Interviewer: What chemical problem does this site pose for a binder?

Designer: The target, a DUF3168 domain-containing protein from Moraxella, offers aromatic rings and prolines mixed with polar side chains and backbone groups, spread over helix, strand and loop. A minibinder has to cover the nonpolar surfaces while giving the polar groups hydrogen-bond partners. Every structure and binding effect discussed here is a computer prediction, not a measurement.

Interviewer: The target sequence is: MNLGQQLYPILSPLVGGRVFPMQRWEGADSANPYIIYSKVSSIPDNTMDGFSGHEYVRVQIDIYHEDYDELDALAIQVIDAISTGIPLSEFLNRQELPDDDTGLYRQSMDWQLWTST

The 94-residue starting binder is: SEREVRRLFYEEQLPVDLLTRLMTAGVESRAVDAAFDIIHEQGGRASYEEQAQALEDVIRSVDERQRRNPEVREALAEIESNLALLRAVIAALQ

A model of the two together, with the target as the first chain:
């Protein structure tokens, strides 16, 4: 099960389906809140017989919202959804970031996940 | 119309939701994995033909036993509808 297959089902209900890889694409639902996930890096699980087909993936999850307090509540929901929904998930940190190009409030989270390729 | 395809596929992400419904109902296949990659992970960069082929492969990958599950039948019927719409748009763009 790849990264999108793991993340989309558990995050989609929190944001009305507005979960996208890398960036919200052209023509997407422009409503808020929304979630972006990015594969930052991966470490292959290699055995004596070669690549196992699984990776330890570092994932950045960005959440965007018009309301500062609702953003924090959403962040807690996201943490709970990933922690309970994805085996071996590891929450590494989160931080509030200034708006870049969106004009919205933003929190960024780092996770380590075990995925198959 | 192409406007309807863009609304369903990109704005609403309906095909991704339908693939998720198949997965939740226990359909596991390389075709479903590939369709998720093409339609969601490549998001907006995959051609209409690539997306149509991915949905066709999903439909073909589901066997008779799995189709006895009404959740699977309903999701497949909607996938077929989305595929038909997409194929009509592809033909019109020639």
């Amino acid at each position: 099960m790849n990264l999108g297959q793991q993340l989309y089902p558990i995050l989609s209900p929190l944001v009305g389906g507005r979960v996208f890889p890398m960036q919200r694409w052209e023509g997407a639902d422009s409503a808020n809140p929304y979630i972006i996930y990015s594969k930052v890096s991966s470490i292959p699980d290699n055995t004596m017989d070669g690549f196992s087909g699984h990776e330890y993936v570092r994932v950045q999850i960005d959440i965007y919202h018009e309301d500062y307090d609702e953003l924090d509540a959403l962040a807690i929901q996201v943490i709970d959804a990933i922690s309970t929904g994805i085996p071996l998930s590891e929450f590494l940190n989160r931080q509030e970031l200034p708006d870049d190009d969106t004009g919205l409030y933003r929190q960024s989270m780092d996770w380590q996940l075990w995925t198959s390729t | 119309s192409e406007r309807e395809v863009r609304r369903l596929f990109y704005e609403e992400q309906l095909p991704v939701d339908l693939l998720t419904r198949l997965m939740t109902a226990g359909v596991e296949s390389r075709a479903v994995d590939a369709a998720f990659d093409i339609i969601h992970e490549q998001g907006g960069r995959a051609s209409y033909e690539e997306q149509a082929q991915a949905l066709e492969d999903v439909i073909r990958s589901v066997d008779e036993r799995q189709r006895r599950n009404p959740e699977v039948r309903e999701a497949l019927a909607e996938i077929e509808s989305n595929l038909a719409l997409l194929r009509a748009v592809i033909a019109a763009l020639q």

How do they meet?

Designer: The binder's second and third helices lie against the target's helical stretch from G4 to P9, and the third also reaches target P21 and Y37. The end of the first helix and the following loop meet the target loop carrying W25. This design is the current lead until a variant outscores it.

Interviewer: What happens in the first trial, with V16T and E41P?

Designer: The pair is predicted to diminish binding. In the current lead, binder V16 rests against target Y8, while binder E41 hydrogen-bonds to target Y37 and the G4 backbone. Proline cannot make those bonds and tends to disrupt a helix, which makes it a plausible culprit. The variant has no reliable placement on the target, though, so its contacts are unknown.

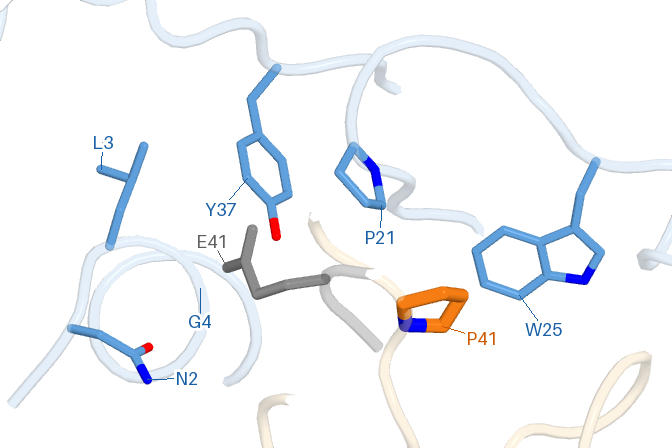
E41P near target G4, P21 and Y37, with the old side chain gray, the new one orange and target residues blue. Only one of the repeated predictions is pictured each time, with dashes for its possible hydrogen bonds; the discussion ignores those that don't recur across predictions.

Interviewer: What about D33N with E41Y?

Designer: The modelled interaction gets weaker. Binder D33, in the third helix, hydrogen-bonds to target Q5. Asparagine keeps its size but loses the charge, and tyrosine puts a bulky ring at 41. Two polar contact points change together, and with the binding geometry uncertain, I cannot separate their effects.

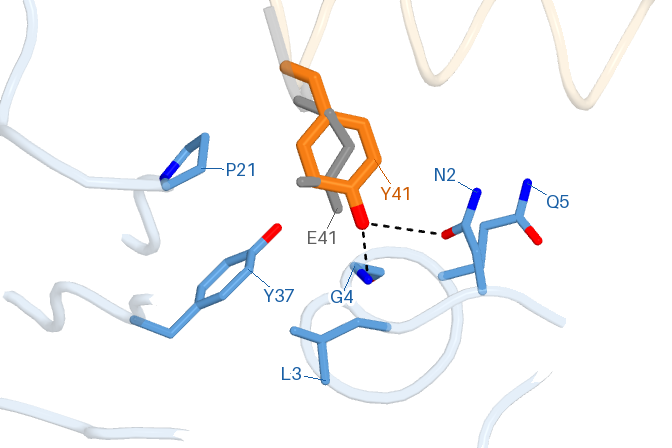
E41Y with target N2, G4, P21 and Y37.

Interviewer: And Y10F with F36Y?

Designer: That is a large predicted loss, with no dependable model of the complex. Binder Y10 touches target W25 and bonds to it through the backbone, which phenylalanine could in principle also do. Binder F36 lies across target G4, Q5 and Y8. An added hydroxyl there might be buried without a partner.

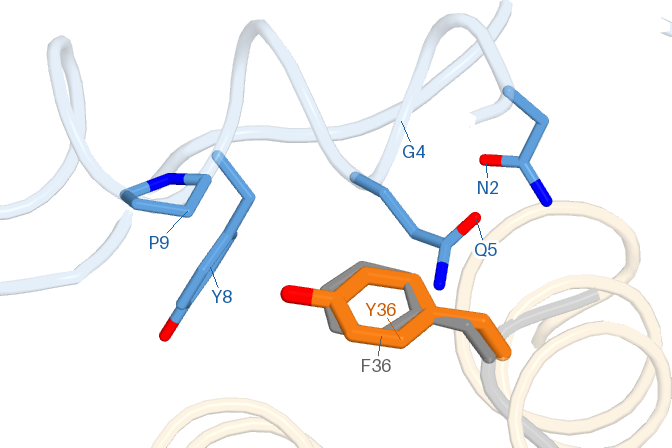
F36Y beside target G4, Q5 and Y8.

Interviewer: How do Q13G and M23K fare?

Designer: Computed binding goes down sharply. Binder Q13, in the loop after the first helix, hydrogen-bonds to the backbone of target G17 and V19 and touches F20 and W25. Glycine removes that whole side chain. In the second helix, lysine puts a charge where binder M23 leans on target Q5. Either could hurt, and the variant's position is unresolved.

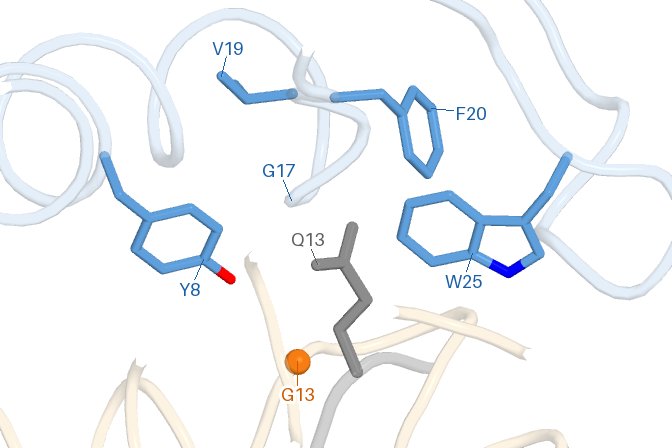
Q13G with target G17, V19, F20 and W25.

Interviewer: What does Q13M with G43A do?

Designer: It scores below the current lead and has no well-defined binding mode. Methionine offers similar reach to glutamine but lacks the amide for bonding to the target backbone. Binder G43, in the loop after the third helix, only grazes target W25, and alanine adds a methyl group there. The result belongs to the pair.

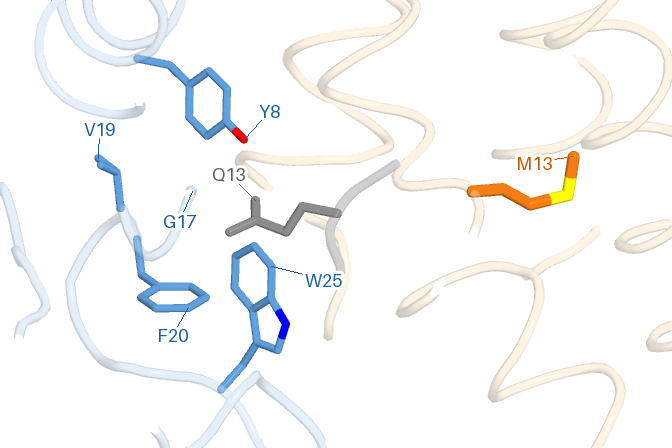
Q13M, overlaid on the earlier design's pose, near target G17, V19, F20 and W25.

Interviewer: And V32T with F36Y?

Designer: The modelled interaction gets much weaker, and the prediction cannot settle on an arrangement. Binder V32 has only a glancing contact with target Q5. Both substitutions bring hydroxyls to nonpolar positions on one face of the third helix. F36Y has now appeared in two large losses, which suggests that this spot prefers an unadorned ring.

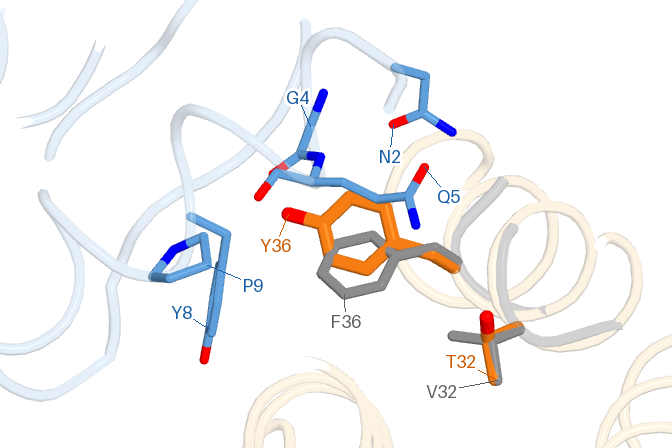
F36Y and V32T, overlaid on the earlier design's pose, beside target G4, Q5 and Y8.

Interviewer: What comes of D33Y with H40A?

Designer: A large predicted loss. Binder H40 does two jobs, fitting against target Y8 and P21 and hydrogen-bonding to Y37. Alanine is too short to reach as far and has no polar group. Tyrosine at 33 also replaces the compact partner of target Q5. Those are likely costs, although no trustworthy structure confirms them.

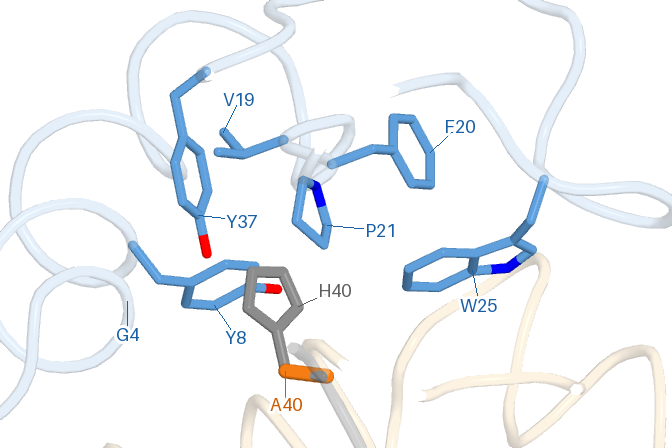
H40A, overlaid on the earlier design's pose, with target Y8, P21 and Y37.

Interviewer: How about D33N with G43W?

Designer: Computed binding goes down, and the placement is again uncertain. Tryptophan at binder position 43 may be too bulky for the space beside target W25. Yet D33N is also in an earlier loss, so the neutral amide may be a poorer partner for target Q5 than the carboxylate.

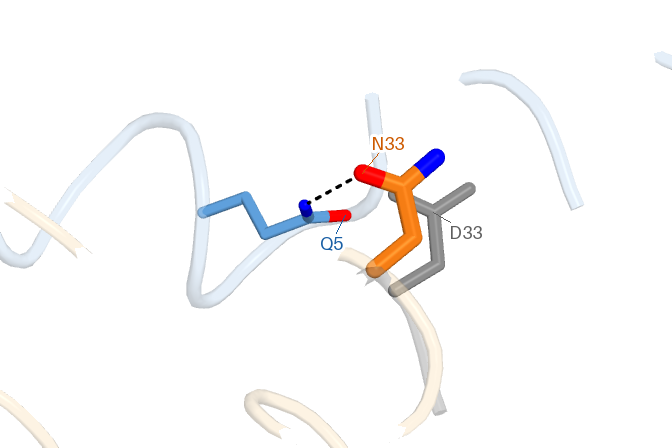
D33N beside target Q5.

Interviewer: What is the result for D17E and E41K?

Designer: They are predicted to diminish binding greatly. Binder D17, in the second helix, hydrogen-bonds to target Y8, and an extra methylene could shift the carboxylate out of position. Lysine at 41 reverses the charge and cannot accept hydrogen bonds as glutamate does near target G4 and Y37. Without a credible bound model, both explanations remain inferences.

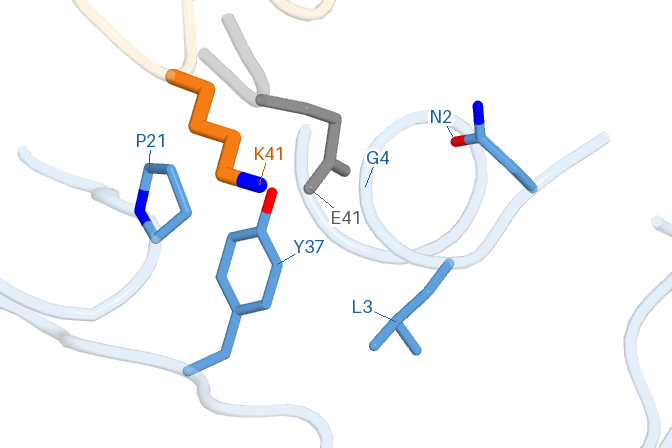
E41K with target G4, P21 and Y37.

Interviewer: And M23L with F36Y?

Designer: This variant scores below the current lead, with no clear docking position. Leucine keeps binder position 23 nonpolar beside target Q5, but is shorter and branched. F36Y has now lost ground alongside three different partners. That points toward phenylalanine at 36, even though the substitution never appears alone.

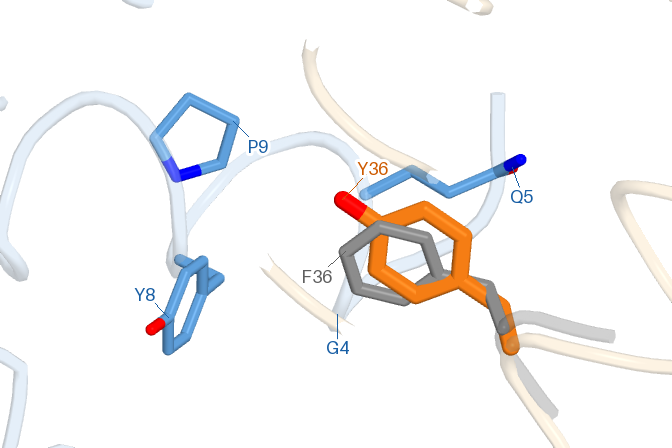
F36Y against target G4, Q5, Y8 and P9.

Interviewer: What happens with E11R and V16Y?

Designer: The modelled interaction gets far weaker. Binder E11 makes backbone hydrogen bonds with target G27 and D29, and its acid sits near that of D29, so arginine might seem a better electrostatic match. Any such benefit is invisible here. Tyrosine at 16 may crowd target Y8, but the complex is too uncertain to tell.

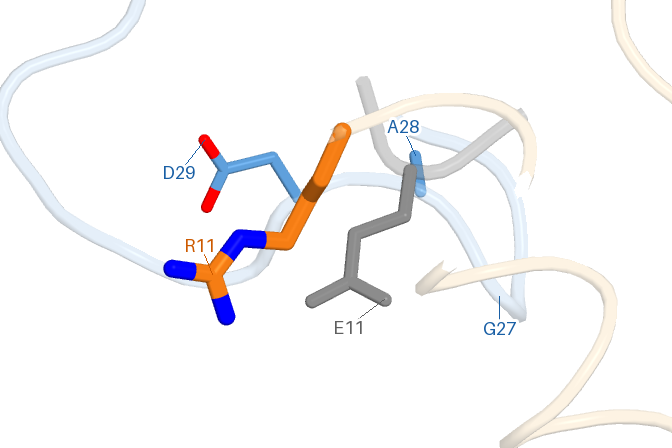
E11R near target G27, A28 and D29.

Interviewer: And D17T with I39R?

Designer: Computed binding drops steeply, leaving no convincing pose. Threonine at binder position 17 may not reach target Y8 as aspartate does. Binder I39, in the third helix, just brushes target W25, and arginine introduces a long, charged side chain there. Either change could be responsible.

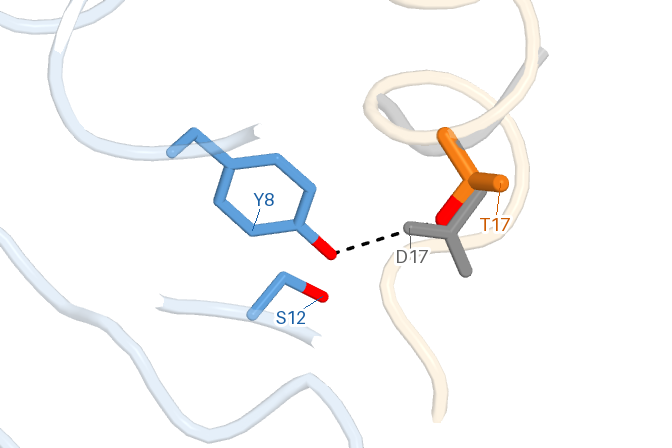
D17T with target Y8 and S12.

Interviewer: What do M23A and E41Y give?

Designer: Predicted binding is essentially unchanged, so the current lead stays. Binder Y41 keeps a hydrogen bond to the target G4 backbone, adds one to N2, and lies against G4, P21 and Y37, though the bond to Y37 is gone. Binder A23 touches target M1 instead of Q5.

Elsewhere, binder Q13 and T20 gain contact with target Y8, while binder D17 and F36 lose theirs, and binder Y10 loses its bond to target W25. The trades appear to cancel. Since tyrosine can be accommodated at 41, the earlier loss with D33N and E41Y may owe more to D33N.

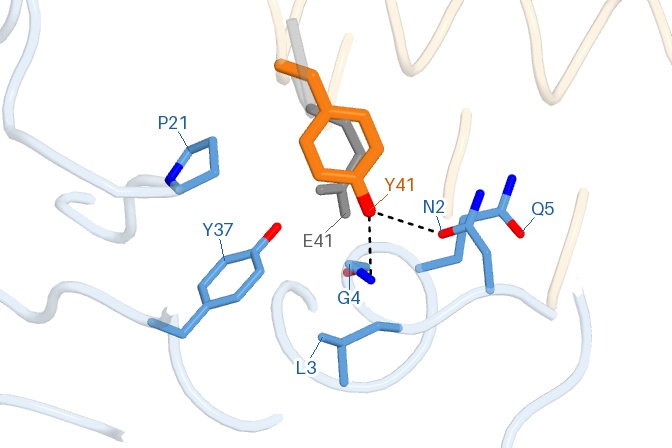
E41Y among target N2, G4, P21 and Y37.

Interviewer: How do D17Y and D33Q fare?

Designer: They score far below the current lead, and the binder cannot be placed reliably. Both short carboxylates, the hydrogen-bond partners of target Y8 and Q5, give way to larger neutral groups. Every variant changing either aspartate has been a predicted loss, so length and charge may both matter.

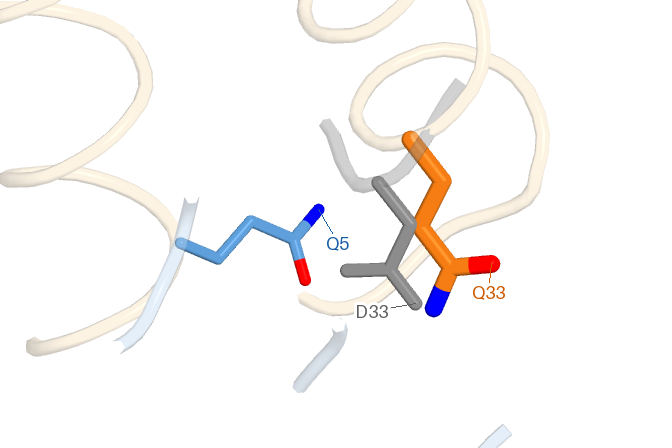
D33Q next to target Q5.

Interviewer: What about G43A with Q66H?

Designer: The pair is predicted to boost binding greatly, and it becomes the current lead. Binder A43 now sits against target W25, which glycine hardly reached, and binder H40 gains contact with the same ring. Position 66, in the binder's fifth helix, has no steady target contact before or after.

A methyl group filling space beside the tryptophan is the likelier explanation, though an indirect effect of Q66H is possible. G43A also appears in the earlier loss with Q13M, where losing the glutamine may have outweighed it.

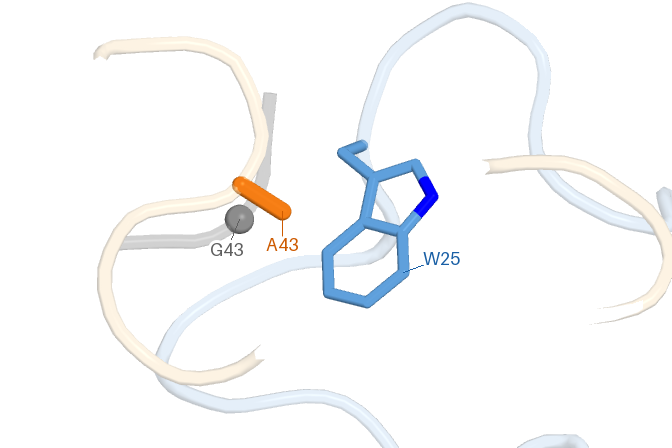
G43A beside target W25.

Interviewer: What do T20P and D37E do to that design?

Designer: The modelled interaction gets much weaker, with no dependable geometry. Binder T20 rests on target P9 from within the second helix, where proline would remove a backbone hydrogen-bond donor and could cause a kink. Binder D37 only skims target N2, so lengthening it seems the milder change, but the two are not tested apart.

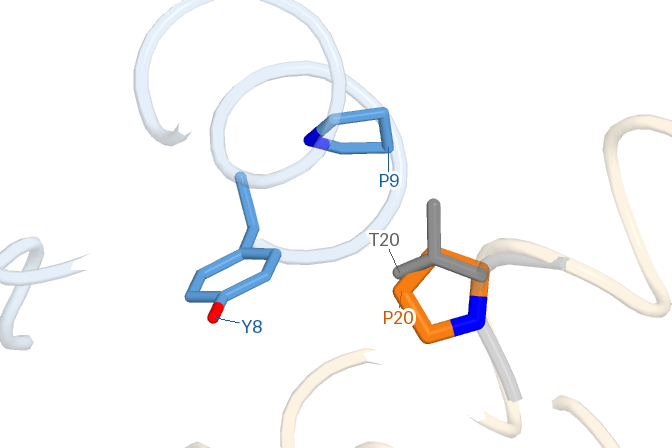
T20P, overlaid on the earlier design's pose, with target Y8 and P9.

Interviewer: And E11F with Q13M?

Designer: Computed binding goes down by a wide margin. Binder F11 has no steady target contact, whereas E11 bonds to the target G27 backbone and touches A28 and D29. Binder M13 touches target G17, R18 and F20, but gives up glutamine's hydrogen bonds and its contact with W25.

New contacts appear: binder L8 with target F20, binder T20 with target Y8, and a salt bridge from binder E12 to target R24. However, binder Y10, H40 and A43 all lose their interactions with target W25. The gains apparently cannot repay losing those and the backbone bonds.

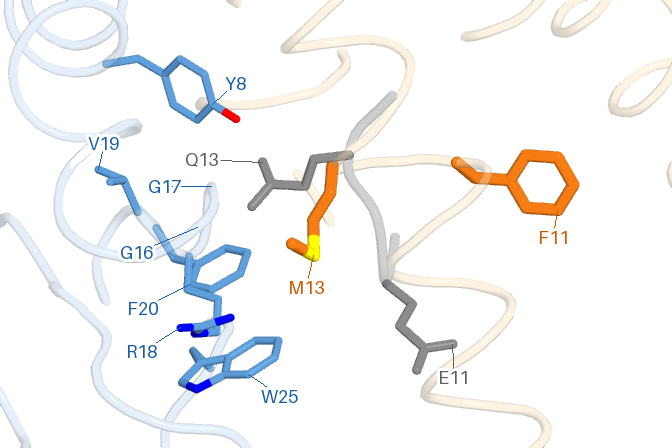
Q13M and E11F with target G17, R18, V19, F20 and W25.

Interviewer: What happens with V16T and Q51M?

Designer: That is a predicted gain, and both substitutions join the current lead. Binder T16, similar in shape to valine, still rests against target Y8. Position 51, in the binder's fourth helix, makes no steady target contact with either side chain. The contacts do not explain the gain or show which substitution supplies it. Threonine's fit here does suggest that E41P drove the loss in the first trial.

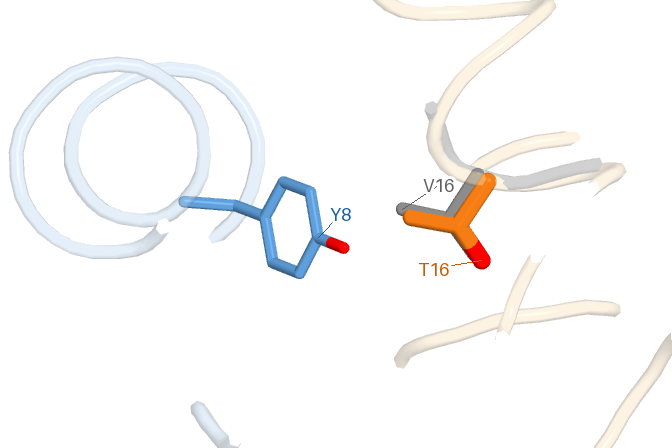
V16T against target Y8.

Interviewer: Which design comes out best overall?

Designer: The one carrying V16T, G43A, Q51M and Q66H. It scores far above the start, and its interface is predicted with confidence.

Its sequence is: SEREVRRLFYEEQLPTDLLTRLMTAGVESRAVDAAFDIIHEQAGRASYEEMAQALEDVIRSVDERHRRNPEVREALAEIESNLALLRAVIAALQ

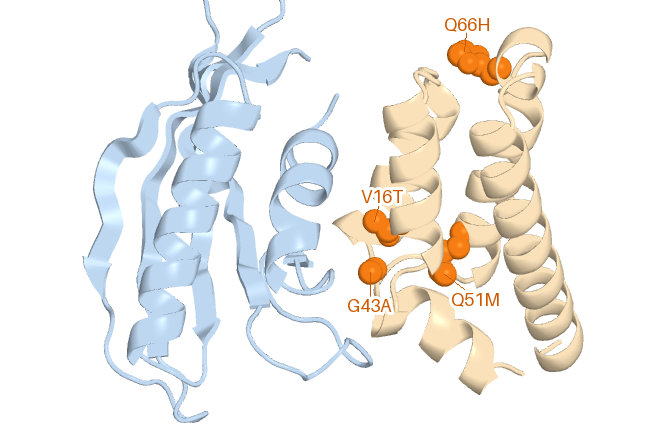
The whole final complex, with the target pale blue, the binder pale orange and side chains that differ from the start as orange spheres.

Interviewer: So what does this target want from a binder?

Designer: The predictions favor close contact with target W25 and Y8, backed by well-placed hydrogen bonds. Around W25, that means alanine at binder position 43, histidine at 40, which also reaches target Y8, P21 and Y37, and glutamine at 13, which also bonds to the target G17 backbone. Binder Y10 and E11 secure the W25 loop through backbone bonds.

Along the target helix, they favor phenylalanine at binder position 36, a compact side chain such as threonine at 16, threonine at 20 against target P9, and aspartates at 17 and 33 for target Y8 and Q5. Binder M23 covers target Q5 and binder E41 bonds to target G4 and Y37, although alanine and tyrosine together are tolerated at those positions.

They disfavor proline in the contacting helices, tyrosine at 36, bulky rings at 16 or 43, lysine at 41, and replacing Q13, H40 or either aspartate. Because the substitutions come in pairs, each individual preference remains an inference.